Scientist: The target is a PqqD family peptide modification chaperone from Lachnospiraceae: MKKTEGYIVKRLEDEYLVLPTGKRTEEVNEVISLSETAGFIYLHAEEAENIDELAQIVGKEYGIDSSEVYEDVKSVVKTLQDKRILL

The starting nanobody, numbered sequentially, is: QVQLQESGGGLVQAGGSLRLSCAKSGRTSDVDAMGWFRQAPGKEREFVAAILDIGGKKNYADSVKGRFTILRDKGMNTAYLQMNSLEPEDTAVYYCAANSRASLDPDEFSFWGQGTQVTVSS

Predicted complex (target, then binder):
């Protein structure tokens, strides 16, 4: 899955900040804050071809079967797409 | 910031039931867990229940196990506390809470609502 270009991510303790860079700053003037889980999904999104693979990565991290987190991971991905930081 | 708004509090007879709701708004992507705490007059705030956003795992205080159920509705950005078999000792201000740490640990909650009064009469 592909991330939107023109952002960098910075981890601060228990959250992630997604900051616009370069020309993106002409369109976006705010920092996007993600929870620990949403940030983890964002960072690992390009390692997965689809929601199933991403759910396996998330399930492994949290010690939960991927089938039990699938719908929740799908919901987070939708949120990241709505924020236009994930394609 | 995420904003939390409680509703559903009120007066109920002992043995009765009540359902509390907590709606989250604003930066809801900052929320990994939602929970409920309560504070009776003259007592410290105590943990009641929590639920994770991912996977839906739950944690309950021993004093409410079997009587209270925490539920979520992700489509409505809402958590619920179903309270059954209410006792006068359950009388308190109930606070909705949330964290961004994927944690059920009561000490990890950092976002708070304004509270809703629950009064259980004998």
């Amino acid at each position: 899955m592909k991330k939107t270009e023109g952002y960098i991510v910075k981890r601060l303790e228990d959250e992630y900040l997604v900051l616009p860079t370069g020309k993106r700053t002409e369109e976006v003037n705010e920092v996007i804050s993600l929870s620990e889980t949403a940030g983890f999904i964002y960072l690992h999104a390009e390692e997965a071809e689809n929601i199933d693979e991403l759910a396996q990565i998330v399930g492994k991290e949290y010690g939960i079967d991927s089938s039990e987190v699938y719908e929740d991971v799908k919901s987070v991905v939708k949120t990241l797409q709505d924020k236009r930081i994930l394609l | 910031q995420v904003q939390l708004q409680e509703s559903g509090g009120g007066l109920v007879q002992a043995g009765g039931s009540l359902r509390l709701s907590c709606a989250k708004s604003g930066r809801t992507s900052d929320v990994d867990a939602m929970g409920w705490f309560r504070q009776a007059p003259g007592k410290e705030r105590e943990f009641v229940a929590a639920i994770l956003d991912i996977g839906g795992k739950k944690n309950y205080a021993d004093s409410v196990k079997g009587r209270f159920t925490i539920l979520r509705d992700k489509g409505m950005n809402t958590a619920y506390l179903q309270m059954n078999s209410l006792e006068p000792e359950d009388t308190a201000v109930y606070y909705c809470a949330a964290n961004s740490r994927a944690s059920l640990d009561p000490d990890e909650f950092s976002f708070w609502g304004q509270g809703t009064q629950v009064t259980v009469s004998s």

Every structure and outcome here is predicted, and none comes from a binding measurement.

What does Gly55Tyr, in the binder's CDR2, do in the first round?

Colleague: It underperforms the starting design in silico. Neither version has a reliable placement on the target, so contacts can't explain why.

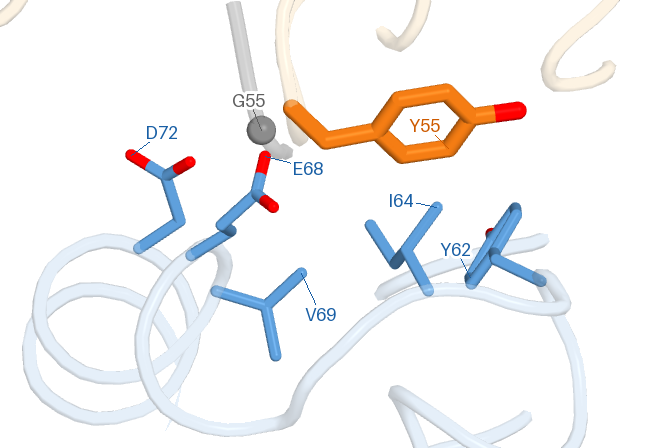
Gly55Tyr near target Tyr62, Val69 and Asp72, with the old residue gray, the new one orange and target residues blue. Here and below, any dashes link polar atoms that lie close in one sampled model; only those that persist from model to model count as bonds in the text.

Scientist: What about Asp32Phe, in CDR1?

Colleague: That also underperforms the start. An aromatic ring replaces an acid, and the binding mode remains uncertain.

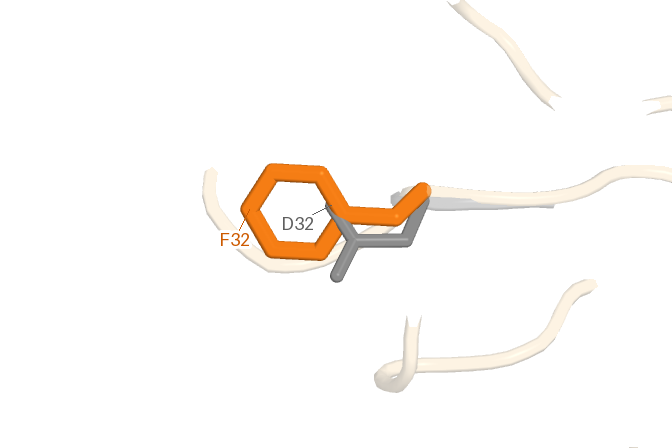
Asp32Phe, with the old binder overlaid on the new pose and no target residue close enough to draw.

Scientist: And Gly55Thr?

Colleague: The start outperforms it. Threonine is much smaller than tyrosine, but it gives no dependable pose either.

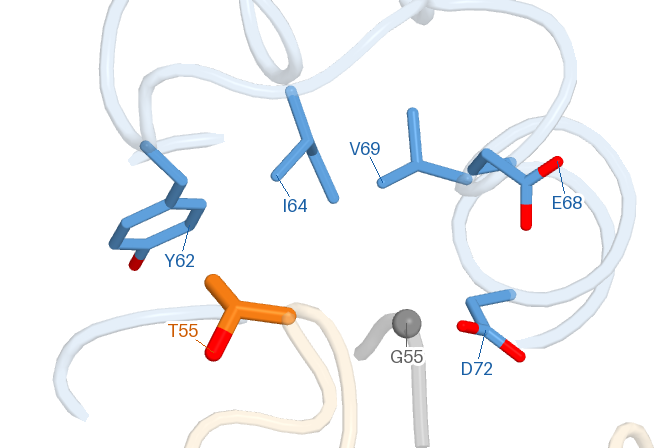
Gly55Thr near target Tyr62, Val69 and Asp72.

Scientist: How does Asp30Thr/Asp32Lys fare?

Colleague: It underperforms in silico. CDR1 loses two negative charges and gains a positive one without finding a clear position on the target.

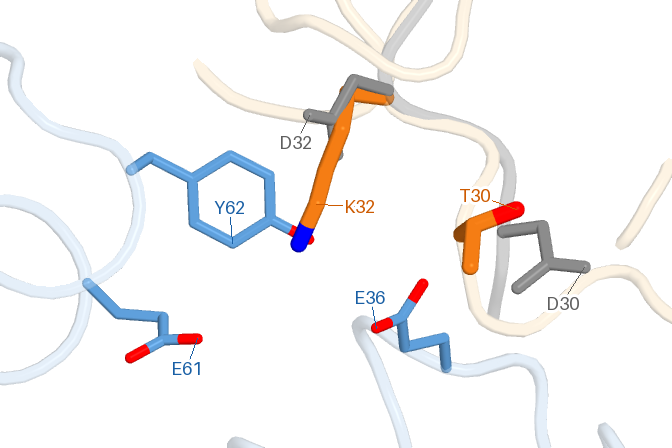
Asp30Thr/Asp32Lys near target Glu36, Glu61 and Tyr62, with the old binder overlaid on the new pose.

Scientist: What does Arg101Leu do in CDR3?

Colleague: It underperforms the start. Trading charge for hydrophobicity leaves the interface undefined.

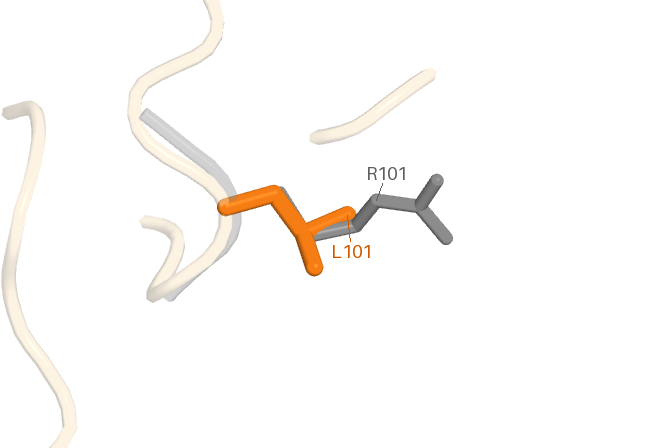
Arg101Leu, with the old binder overlaid on the new pose and no target residue within drawing range.

Scientist: And Arg101Pro?

Colleague: This replacement underperforms too. Proline restricts the backbone, but no trustworthy pose emerges.

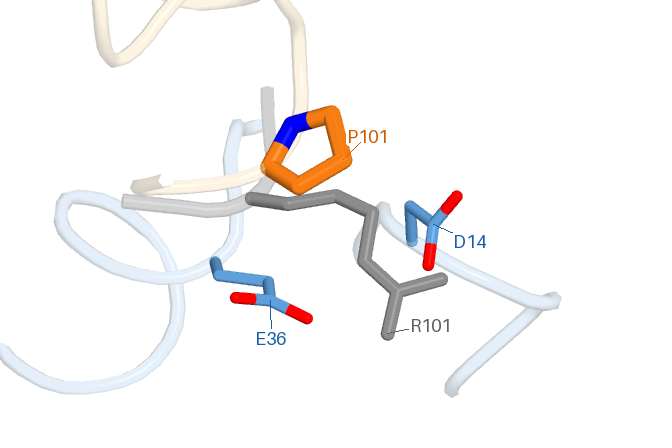
Arg101Pro near target Asp14 and Glu36.

Scientist: What about Gly55Arg?

Colleague: The start outperforms it and remains the running best. Again there are no reliable contacts to interpret.

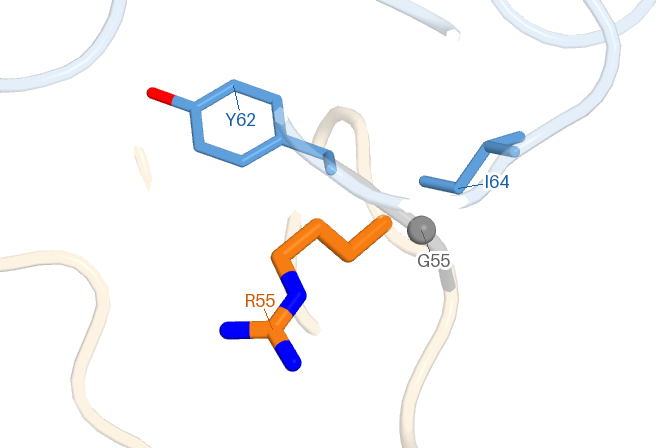
Gly55Arg near target Tyr62 and Ile64, with the old binder overlaid on the new pose.

Scientist: How does Ala102Tyr, in CDR3, fare?

Colleague: It outperforms the start by a wide margin in silico and becomes the running best. The complex now has a confident pose. Binder Tyr102 rests against target Thr37 and Tyr62, and its backbone hydrogen-bonds to target Glu36. The ring plausibly covers a helical surface that alanine's methyl group cannot reach, helping to settle the other loops.

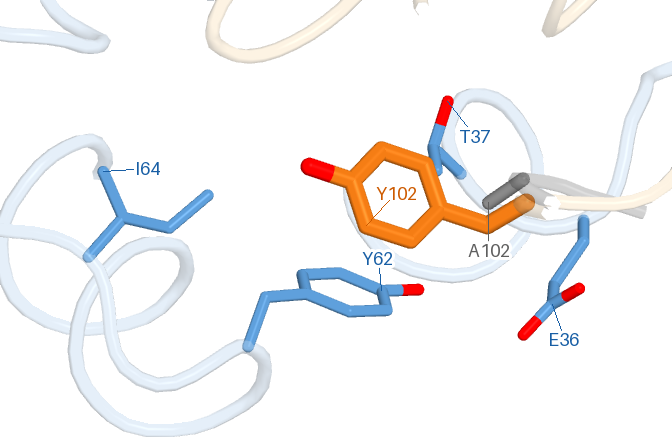
Ala102Tyr near target Glu36, Thr37, Tyr62 and Ile64.

Scientist: With Tyr102 carried forward, what does Ser29Leu/Ile54Arg do?

Colleague: It underperforms the running best heavily, and the pose becomes uncertain. Before the change, binder Ser29 in CDR1 hydrogen-bonds with target Ser33 and Ser35, while binder Ile54 in CDR2 sits against target Thr37, Val69 and Asp72. A long, charged arginine may fit that partly nonpolar patch poorly, but this round can't separate the two replacements.

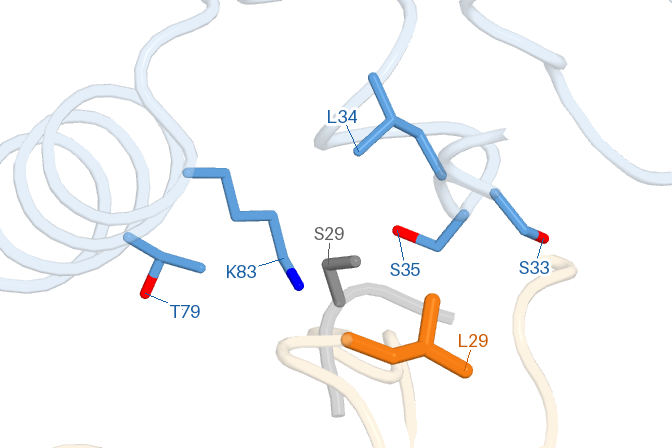
Ser29Leu overlaid on the earlier pose, near target Ser33, Leu34, Thr79 and Lys83.

Scientist: And Asp30Ser/Ile54Thr?

Colleague: The running best far outperforms it. Binder Asp30 touches and hydrogen-bonds to target Ser33, although it lies near the like charge of target Glu15. Serine removes that charge, yet the variant has no reliable pose. The smaller, more polar threonine may sacrifice Ile54's packing, though either change could be responsible.

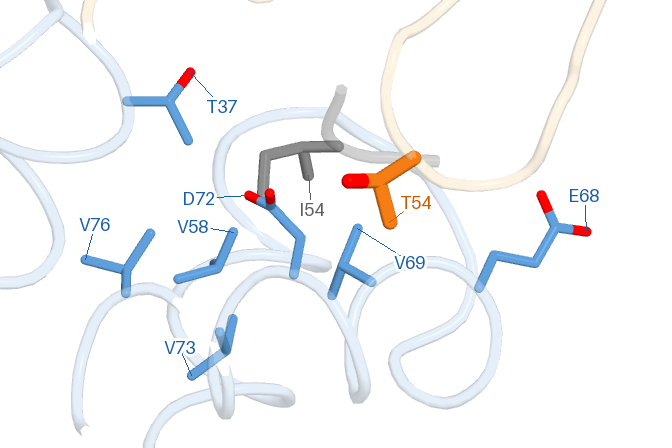
Ile54Thr near target Thr37, Val69 and Asp72.

Scientist: What does Gly55Tyr do on this background?

Colleague: It underperforms sharply in silico. Binder Gly55 makes a backbone hydrogen bond to target Asp72, and with tyrosine the placement is no longer clear. The loop may need glycine's small size or unusual backbone freedom.

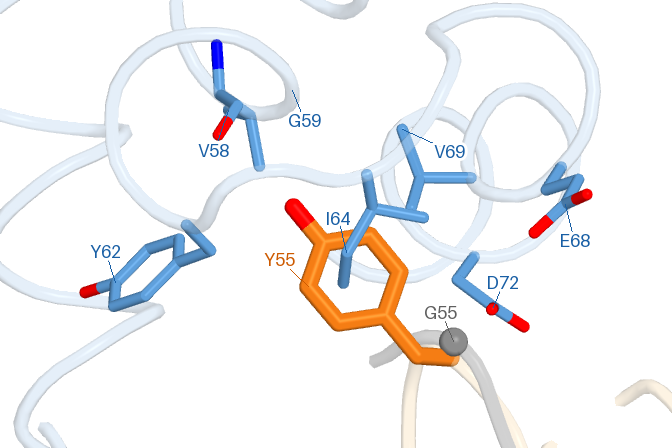
Gly55Tyr overlaid on the earlier pose, near target Tyr62, Val69 and Asp72.

Scientist: How about Tyr102Val?

Colleague: It underperforms by a large margin, though a pose survives. Valine keeps the backbone bond to target Glu36 and the contact with target Tyr62, but leans on Glu36 in place of Thr37. Elsewhere, binder Ser29 and Asp30 lose hydrogen bonds to target Ser33, and Asp30 no longer sits near target Glu15. The backbone bond alone seems insufficient, so tyrosine's reach probably matters.

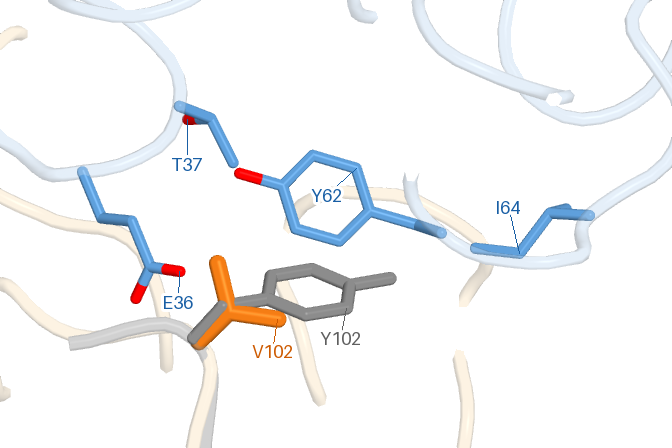
Tyr102Val near target Glu36, Thr37 and Tyr62.

Scientist: And Ser29His/Ile54Lys?

Colleague: That pair greatly underperforms the running best. The hydrogen bonds of binder Ser29 and the packing of Ile54 give way to an undefined interface. Every replacement of Ile54 is more polar and accompanies a large drop, which suggests a hydrophobic preference, but none occurs alone.

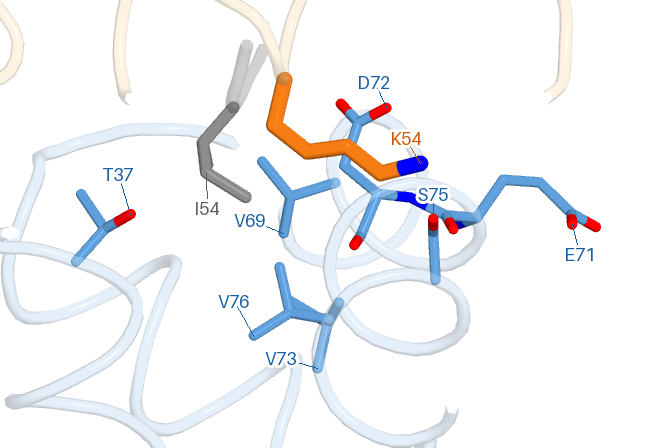
Ile54Lys overlaid on the earlier pose, near target Thr37, Val69 and Asp72.

Scientist: What happens with Asp32Tyr/Asp53Asn?

Colleague: It underperforms heavily in silico, with no dependable pose. In the running best, binder Asp32 nestles against target Ser35 and Thr37, hydrogen-bonding to both and to the backbone of target Glu36 and Thr37. Binder Asp53, in CDR2, only grazes target Asp72. Losing the Asp32 network looks the likelier cause, though the pair doesn't prove it.

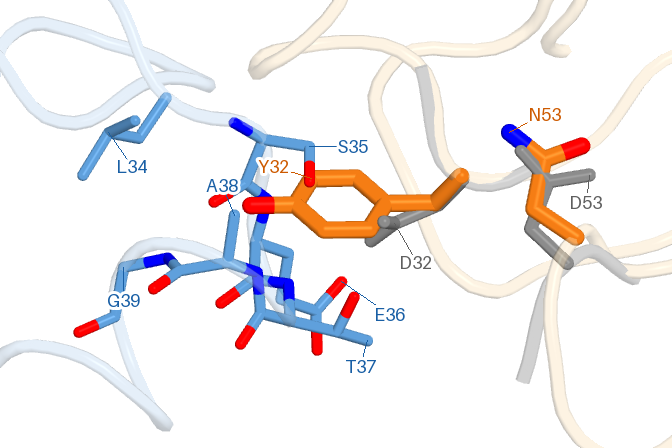
Asp32Tyr/Asp53Asn overlaid on the earlier pose, near target Ser35, Glu36 and Thr37.

Scientist: And Asp32Pro/Tyr102Ala?

Colleague: The running best outperforms it by far, and the placement turns uncertain. Proline cannot supply aspartate's side-chain hydrogen bonds, and alanine gives up the ring that meets target Thr37 and Tyr62. Both losses may contribute.

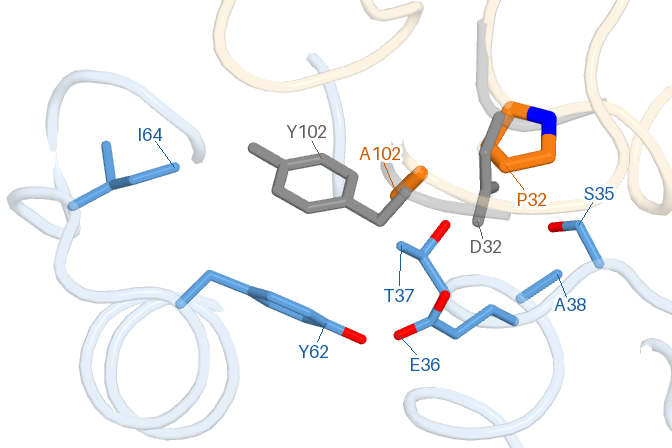
Asp32Pro/Tyr102Ala overlaid on the earlier pose, near target Ser35, Thr37 and Tyr62.

Scientist: What about Gly55Leu?

Colleague: It underperforms severely. As with tyrosine, the pose containing the backbone bond to target Asp72 is no longer reliable. Aromatic and aliphatic side chains fare alike, consistent with a need for glycine.

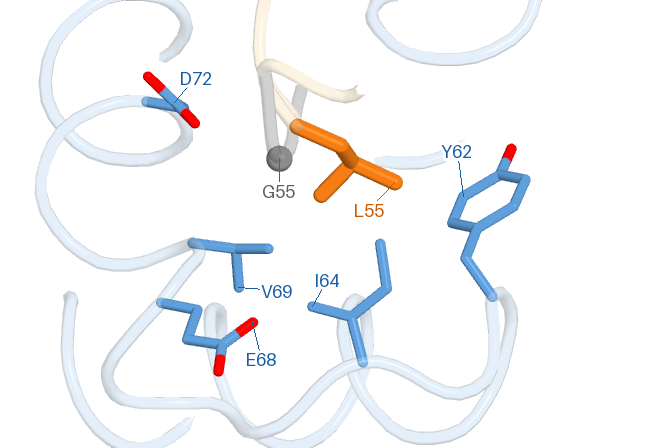
Gly55Leu overlaid on the earlier pose, near target Glu68, Val69 and Asp72.

Scientist: How does Asp32Tyr fare alone?

Colleague: It underperforms by a wide margin in silico, so this replacement is enough to unsettle the pose without Asp53Asn. A short carboxylate suits the hydroxyls and backbone amides at the start of a target helix. That fit apparently outweighs the nearby negative charge of target Glu36.

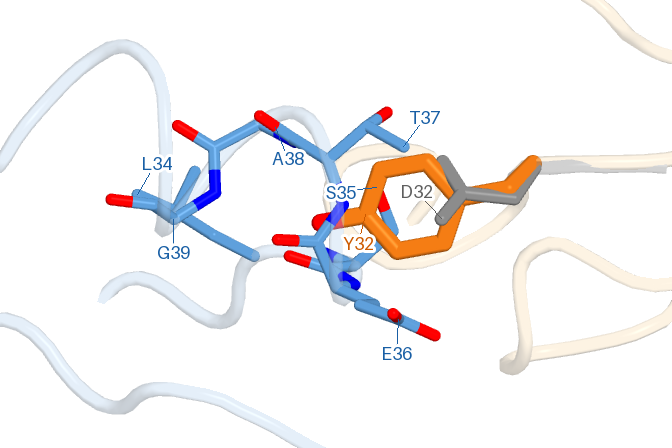
Asp32Tyr overlaid on the earlier pose, near target Ser35, Glu36 and Thr37.

Scientist: What does Ser100Leu do in CDR3?

Colleague: It outperforms the running best in silico and is carried forward. Leucine keeps serine's backbone-to-backbone bond with target Glu36 and adds packing against target Glu15 and Ser35, which may explain the gain.

CDR1 adjusts too. Binder Arg27 gains a salt bridge with target Glu30. Binder Ser29 shifts its backbone pairing from target Ser35 to Ser33 and touches target Leu34. Binder Asp30 loses both its bond to target Ser33 and its unfavorable closeness to target Glu15.

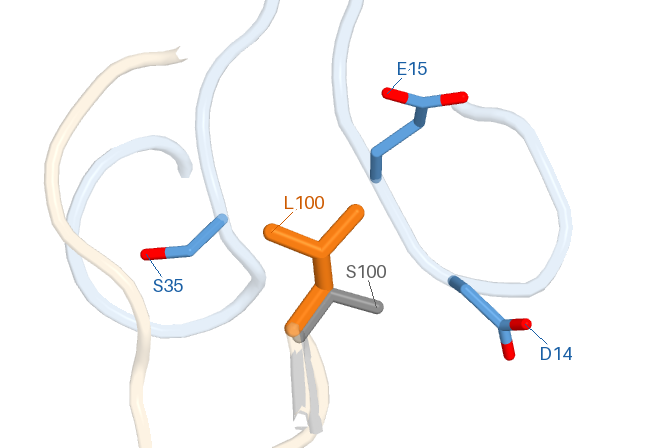
Ser100Leu near target Asp14, Glu15 and Ser35.

Scientist: And Ser29Leu/Asp53Phe?

Colleague: This pair outperforms the Leu100 design in silico and becomes the running best. Binder Leu29 gives up serine's side-chain hydrogen bonds but keeps the backbone pairing with target Ser33. It also lies against target Ile32, Leu34, Thr79 and Lys83, whose side-chain carbons offer a nonpolar surface between strand and helix. Binder Phe53 only brushes target Asp72, but it removes an acid from beside that negative charge. Better packing and reduced repulsion could both help, and neither is isolated.

Binder Arg27 switches its salt bridge from target Glu30 to Glu15 and pairs its backbone with target Ser33, while binder Thr28 gains a hydrogen bond to Glu15. Binder Asp30 loses a backbone bond to target Ser35, and binder Leu100 loses its contact with Glu15. Ser29Leu also appears in the earlier pair with Ile54Arg, so suspicion there falls on arginine, although the backgrounds differ.

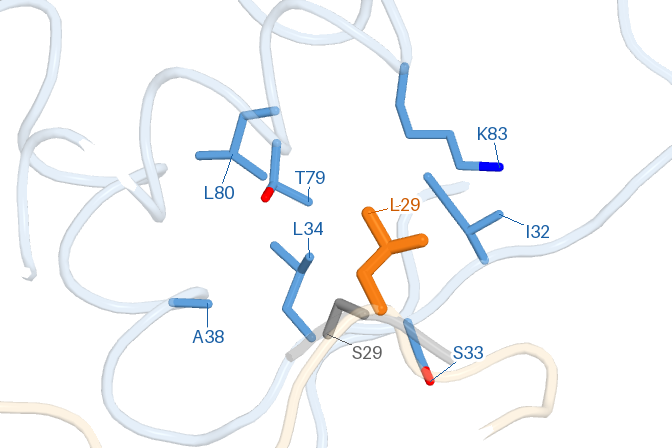
Ser29Leu near target Ile32, Leu34, Thr79 and Lys83.

Scientist: Which design is best overall?

Colleague: The one carrying Ser29Leu/Asp53Phe/Ser100Leu/Ala102Tyr, which far outperforms the start in silico and has a confidently predicted interface: QVQLQESGGGLVQAGGSLRLSCAKSGRTLDVDAMGWFRQAPGKEREFVAAILFIGGKKNYADSVKGRFTILRDKGMNTAYLQMNSLEPEDTAVYYCAANLRYSLDPDEFSFWGQGTQVTVSS

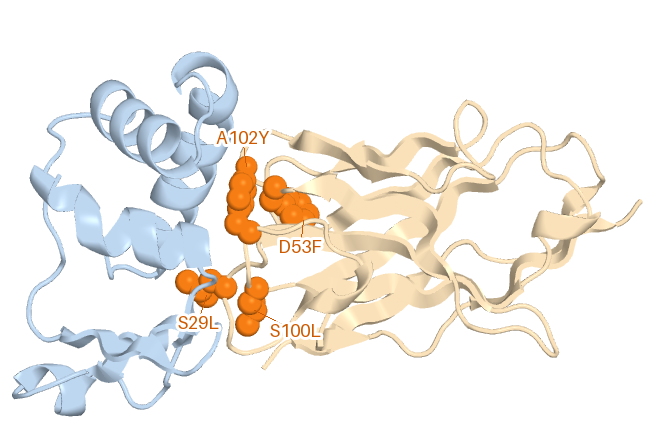
The final complex, with the target pale blue, the binder pale orange and side chains that differ from the start as orange spheres.

Scientist: So what does this target want from a binder?

Colleague: The predictions favor hydrogen bonds along target Ser33 to Thr37, surrounded by hydrophobic packing. Binder Arg27 and Leu29 bond through their backbones to target Ser33, and binder Leu100 and Tyr102 do so to target Glu36. Binder Asp32 supplies a short acid for target Ser35 and Thr37, and Arg27 a positive charge for target Glu15.

For packing, they favor a large aromatic at binder position 102, against target Thr37, Tyr62 and Ile64. Aliphatic side chains suit binder position 100, against target Asp14 and Ser35, and probably positions 29 and 54, where the evidence comes from paired replacements. An uncharged residue at binder position 53 may also help beside target Asp72.

The predictions argue against shrinking binder Tyr102, putting a bulky ring in place of Asp32 or giving Gly55 a side chain, and more tentatively against making Ile54 polar or charged.